Mutating a nanobody against Centrin-2

The target is Centrin-2 from Echinostomatoidea: MRIDDLTENDIKQIRKSFKLFEESNDGYINTSNLGNALRWLKLIPSEAEIGALREALDPNNTGRLTWDRFLVAAAEIWFATPQQLNSHLWHAFIVFDPDLKGVIPADVMKEILLTYGTEPIPEKEADKLIKKFLNPYHQVEYSFMINMLTR

The starting nanobody, numbered sequentially along the chain, is: QVQLVESGGGSVQAGGSLRLSCAASGKTSSIDLVGWFRQAPGKEREGVAALNTFDRSTYYADSVKGRFTVSLDNAKNTVYLQMNSLKPEDTALYYCAAWVLGEFGPPGTGGFSYWGQGTQVTVSA

Predicted starting complex, target first:
């Protein structure tokens, strides 16, 4: 079972997300927030994966997920393959590269990094990453960024 | 390591069609994305199409949308570029390239680490 493969530190981090999204302190998170709670953990579930998890874990559409159900969801995404994670990041960047040049402007990259997900990269860290892969034309080769972000 | 071999290039009249093939060998399971690129004489290399090997999503440069289609035959480890309604401005040397997680291509290659030698496409008016 994928839950059995989680470390104590992994479970502690997952519990932090659950507590953050547990608005009423009643042992439940809203099922509509499943995607955001997973993204807080820096997981990158697709909309299809979120939909499948909602159907499996809230089949009666109560709108509520217990800790045990959220832990199952997190475990399923926690062990997603590196190819799946990189595929999601590739999709996120390529929409800004309509001519398939392999680069996007540095200011566009910074905006994406500062606004991606529910816990964006801090501005100082984003500036460091961008500077590392900046070309003379003020553009970033985003495949290198993907490799760095998935480490 | 990955080896890529293109084939299917040739000469065709405007409005015609060609299908390019990119046969992959070696550690092909490590390929996350296959891209098609082209370079006309005196011009910079440009991206044409890309295919994500995991979910089969495809992407196209605006200049070829609706005319070109990329596809994958997993059994043959071959990616195809179907080029329809060809124009003289499509004349170029066409390359396939592979993107592999954790491998960094040289600057200016879009991060693609493996490249074929190219196949010539010539479209006459």
């Amino acid at each position: 079972m994928r839950i059995d493969d989680l470390t104590e530190n992994d479970i502690k981090q997952i519990r932090k997300s659950f507590k953050l999204f547990e608005e009423s302190n009643d042992g439940y998170i809203n099922t509509s927030n499943l995607g955001n709670a997973l993204r807080w953990l820096k997981l990158i579930p697709s909309e299809a994966e979120i939909g499948a998890l909602r159907e499996a874990l809230d089949p009666n559409n109560t709108g509520r997920l217990t800790w045990d159900r959220f832990l199952v969801a997190a475990a399923e995404i926690w062990f997603a393959t590196p190819q799946q994670l990189n595929s999601h990041l590739w999709h996120a960047f390529i929409v800004f590269d309509p001519d398939l040049k392999g680069v996007i402007p540095a200011d566009v990259m910074k905006e994406i990094l500062l606004t991606y997900g529910t816990e964006p990269i801090p501005e100082k860290e984003a500036d460091k990453l961008i500077k590392k892969f900046l070309n003379p034309y003020h553009q970033v080769e985003y495949s290198f960024m993907i490799n760095m972000l998935t480490r | 390591q990955v080896q890529l071999v293109e084939s299917g290039g040739g000469s065709v009249q405007a409005g015609g069609s060609l299908r390019l093939s990119c046969a992959a060998s070696g550690k092909t399971s490590s390929i996350d994305l296959v891209g098609w690129f082209r370079q006309a004489p005196g011009k910079e290399r440009e991206g044409v199409a890309a295919l994500n090997t995991f979910d089969r999503s495809t992407y196209y440069a605006d200049s070829v949308k609706g005319r070109f289609t990329v596809s994958l035959d997993n059994a043959k480890n071959t990616v195809y570029l179907q080029m329809n309604s060809l124009k003289p401005e499509d004349t170029a040397l066409y390359y396939c390239a592979a993107w592999v997680l954790g491998e960094f291509g040289p600057p200016g290659t879009g991060g693609f680490s493996y490249w074929g030698q190219g196949t010539q496409v010539t479209v006459s008016a």

All structures here are computed models, and the binding outcomes drawn from them are predictions, not measurements.

The first mutant is G110->E, at a CDR3 glycine whose backbone hydrogen-bonds to target S143. If tested, it should come out far behind the starting design, which remains the incumbent. The mutant cannot be placed reliably on the target, so there are no new contacts to interpret. Probably a backbone this close to the target leaves little room for a long, charged side chain.

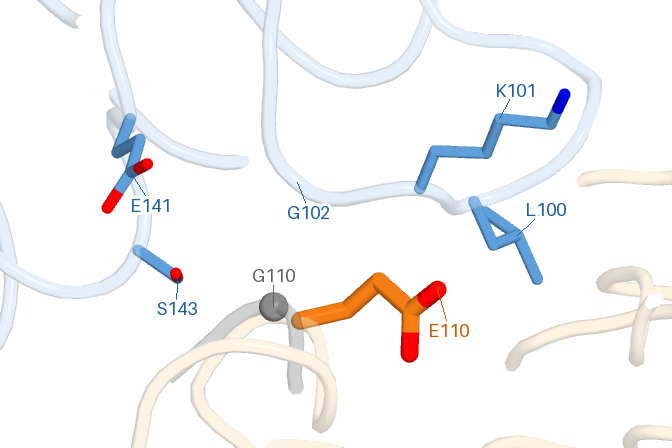
G110->E near target L100, E141 and S143, with the old residue in gray, the new one in orange and target residues in blue. The close-ups each come from a single predicted structure, whose polar contacts are dashed; a bond that most other predictions lack is treated as absent in the text.

P107->R replaces a CDR3 proline that only grazes target E141. With this mutation the predicted affinity rises, and the mutant becomes the incumbent. The arginine forms a salt bridge with target E141, lies against E141 and F144, and hydrogen-bonds to the backbone of L134. Its reach and positive charge seem to outweigh a lost contact between binder L101 and target N86.

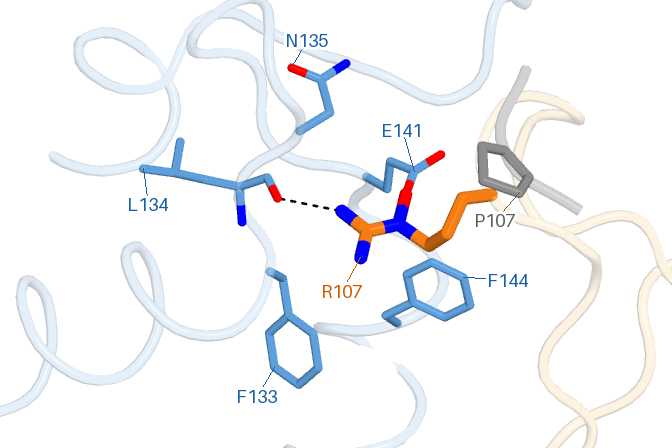
P107->R among target F133, L134, E141 and F144, with the old binder laid onto the new pose.

In CDR2, Y59->T shortens a tyrosine that rests against target H91 and I94. The mutant's computed affinity decreases, so the tyrosine stays. Threonine still reaches I94 but loses H91, and binder W99 loses target N86. Although binder D32 gains a hydrogen bond to target Q83, that apparently cannot make up for the surface the ring covers.

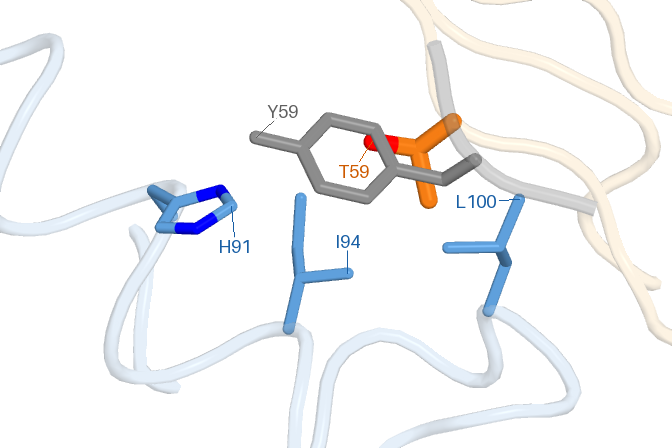
Y59->T beside target H91, I94 and L100.

G108->K puts a lysine at a CDR3 position whose backbone hydrogen-bonds to target E141. Modelled engagement of the target is essentially unchanged, and the mutation is not kept. Despite the nearby acid, the lysine finds no stable partner. Binder R107 loses its hydrogen bond to target L134, while binder L101 picks up target T150, so the gains and losses may roughly cancel.

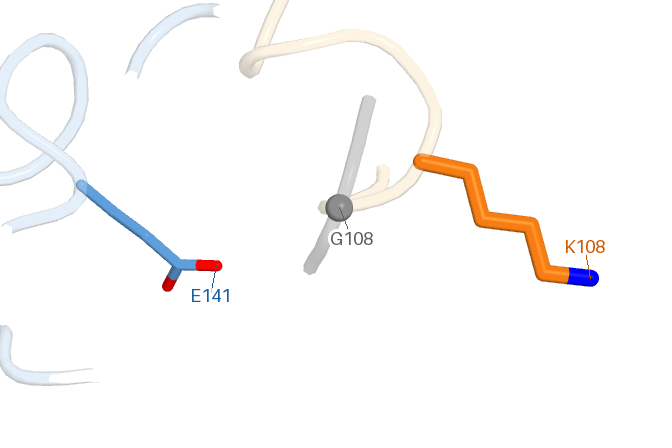
G108->K beside target E141.

F104->Y adds a hydroxyl to a CDR3 ring that lies against target F144 and N147. The interaction is predicted to be largely unaffected, and the incumbent keeps its phenylalanine. Tyrosine touches the same residues, which suggests that the ring does the work and the hydroxyl adds little.

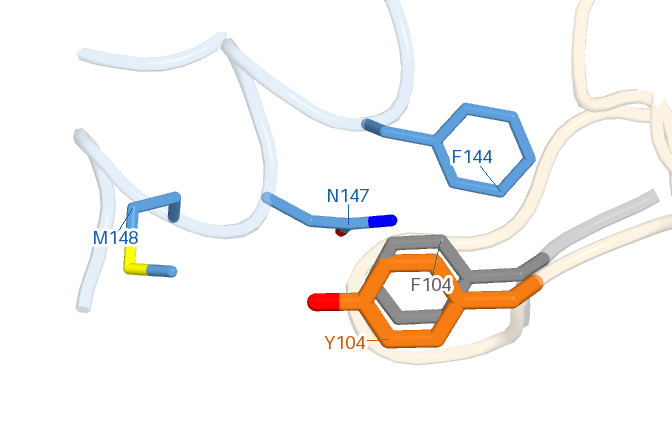
F104->Y with target F144, N147 and M148.

G111->K changes a CDR3 glycine in glancing contact with target S143. In a test, this mutant would be expected to trail the incumbent by a wide margin, and it is dropped. No dependable bound arrangement emerges to explain the loss, though a long, charged side chain may crowd the interface or disturb the loop.

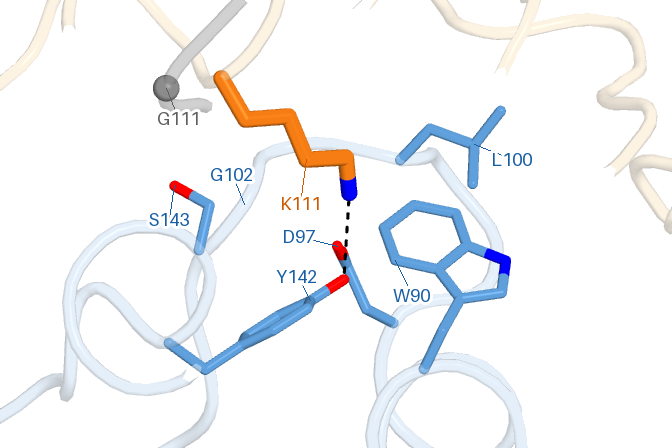
G111->K with target W90, D97, L100, Y142 and S143.

G105->D introduces an acid where CDR3 just brushes target F144. With this change the predicted affinity falls, and the incumbent stands. The modelled complex is too uncertain for its contacts to be read. One possibility is that a carboxylate, which is costly to strip of water, makes a poor neighbour for the target's aromatic ring.

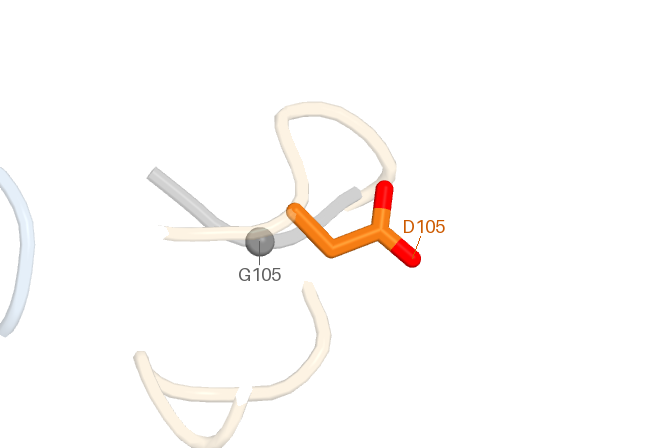
G105->D, with no target residue close enough to be drawn.

In CDR1, L33->M exchanges a leucine that sits against target W90. Computed affinity increases, and M33 joins R107 in the incumbent. Methionine touches the same tryptophan, so the contacts alone do not explain the gain. Its flexible, sulfur-containing side chain may simply fit the indole better than branched leucine does.

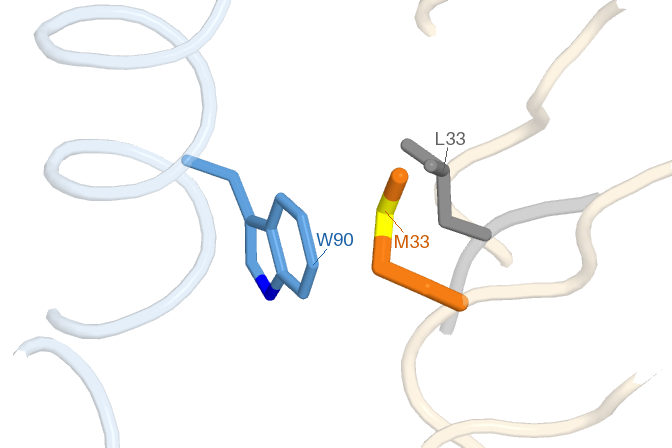
L33->M against target W90.

G105->P returns to the CDR3 glycine at the edge of target F144. Predicted engagement strengthens, and the proline is carried forward. Its ring now sits against F144, while binder F104 leaves that residue and meets target R151. Binder W99 trades packing against target S143 for a hydrogen bond to its backbone, the backbone of binder V100 bonds to target N147, and binder R107 loses its packing against target E141 but keeps the salt bridge. Unlike aspartate, proline offers a nonpolar surface, and it may also stiffen the loop in a useful shape.

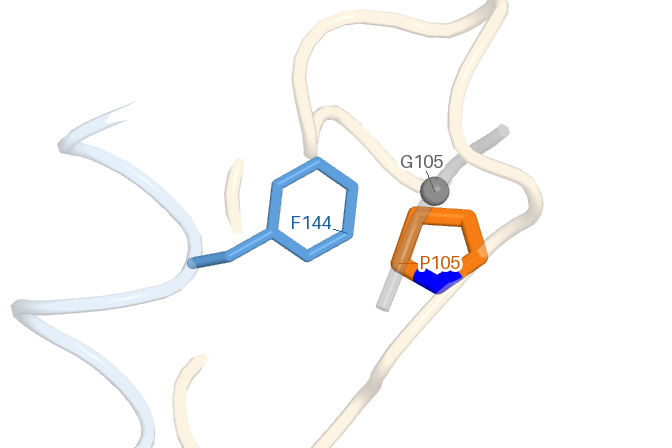
G105->P beside target F144.

F54->Y alters a CDR2 ring that leans on target Q83 and Q84. The modelled interaction is neither favoured nor disfavoured, so F54 stays. Tyrosine keeps those contacts, while binder N52 loses its hydrogen bond to target S87. Even among polar neighbours, the hydroxyl appears to bring no net benefit.

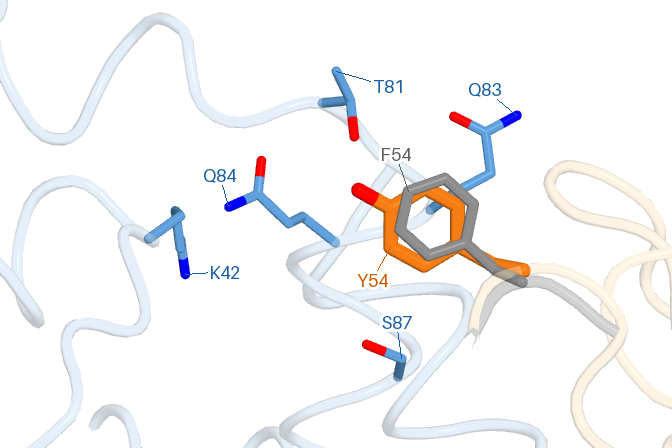
F54->Y near target Q83, Q84 and S87.

R107->I replaces the CDR3 arginine, which by now pairs with target E141, hydrogen-bonds to the backbones of F133 and L134, and lies against F133 and F144. The mutant is predicted to come out behind the incumbent, and arginine is retained. Isoleucine preserves the aromatic contacts but none of the polar ones. Binder W99 regains packing with target S143, and binder G108 its bond to E141, without rescuing it. Arginine's value therefore seems to lie in its charged, hydrogen-bonding tip.

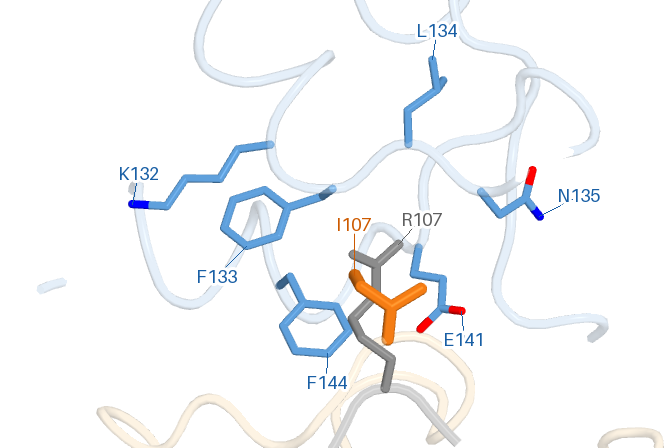
R107->I among target F133, L134, E141 and F144.

V100->I enlarges a CDR3 residue that bonds to target N147 through its backbone. The binder's expected affinity holds steady, and valine remains. Isoleucine makes the same bond, and presumably the extra carbon matters little because the contact belongs to the main chain.

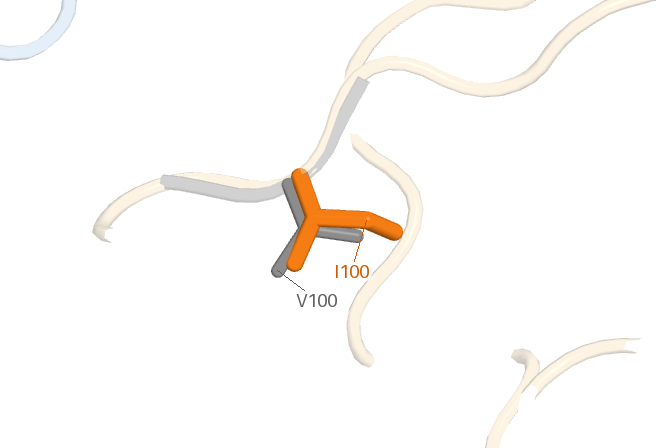
V100->I, with no target residue near enough to be shown.

G111->S places a small polar side chain at the CDR3 glycine that now skims target S143 and F144. The mutant's predicted affinity decreases, and it is set aside. Serine does touch and hydrogen-bond to S143, and binder F104 and R107 regain packing with target F144 and E141, respectively. However, hydrogen bonds are lost from binder G47 to target L100, from binder W99 to target S143, and from binder V100 to target N147. Together with the lysine result, this suggests that even a small side chain here shifts how the binder sits.

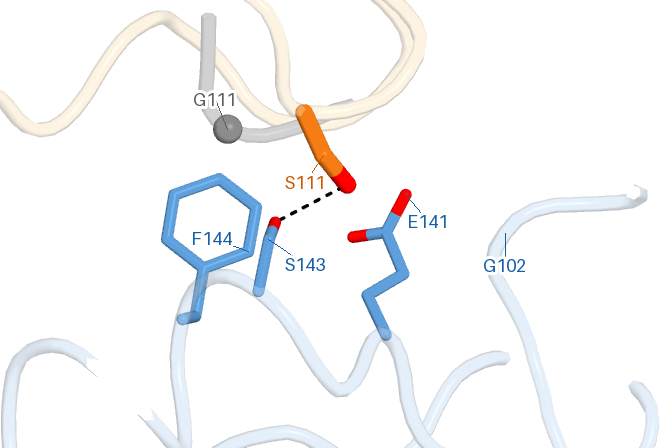
G111->S with target G102, E141, S143 and F144.

N52->D turns a CDR2 amide that hydrogen-bonds to target S87 into an acid. Computed engagement persists at about the same level, and the incumbent is unchanged. Aspartate keeps the bond and also presses against S87, while binder D32 loses its bond to target N86. Either side chain can accept a hydrogen bond from serine, which may explain the tolerance.

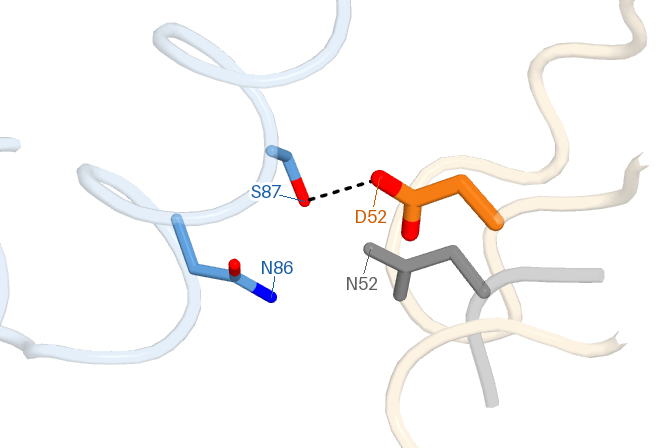
N52->D beside target N86 and S87.

D55->Y puts a large ring at a CDR2 position that scarcely reaches target S87. Interaction with the target is expected to be about the same, and the mutation is not adopted. Tyrosine lies against target S87 and H88 and hydrogen-bonds to H88. Binder D32 also gains contact with target Q83, and binder Y59 a hydrogen bond to target H91. The contacts do not explain why these additions bring no clear gain.

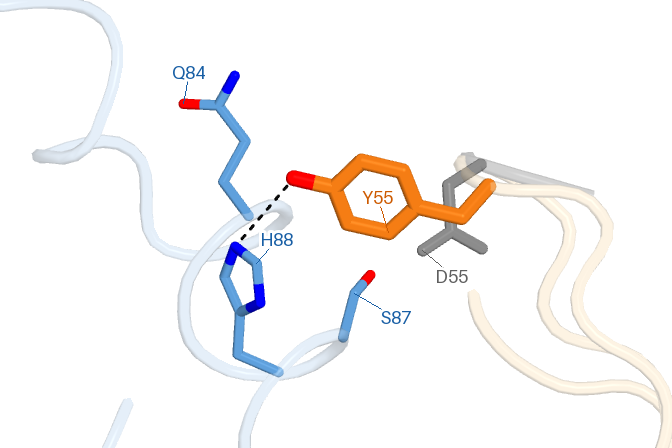
D55->Y with target Q84, S87 and H88.

The best design overall carries L33->M, G105->P and P107->R. It is predicted to bind far better than the starting nanobody, although its interface is modelled with only moderate confidence.

Its sequence is: QVQLVESGGGSVQAGGSLRLSCAASGKTSSIDMVGWFRQAPGKEREGVAALNTFDRSTYYADSVKGRFTVSLDNAKNTVYLQMNSLKPEDTALYYCAAWVLGEFPPRGTGGFSYWGQGTQVTVSA

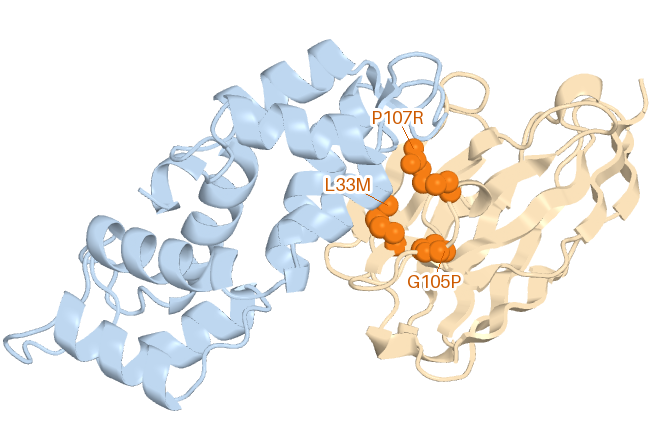
The final complex, with the target in pale blue, the binder in pale orange and the side chains that differ from the start as orange spheres.

Against this target, the predictions favour an interface carried mainly by CDR3. They prefer arginine at binder position 107, reaching target E141 and the backbone of F133 and L134, and proline at 105, against target F144. Target W90 is covered by binder W99, F112 and position 33, where flexible methionine is preferred to leucine. The binder backbone at 100, 102 and 103 holds target N147, and either phenylalanine or tyrosine serves at 104. In CDR2, tyrosine is favoured over threonine at 59, beside target I94, while the changes tried at 52, 54 and 55 make little difference.

The predictions argue against an acid at binder position 105, a purely hydrophobic residue at 107, and replacing the glycines at 110 and 111 next to target S143. They also favour judging a mutation by the whole interface, since a new local contact can come with losses elsewhere or bring no gain at all.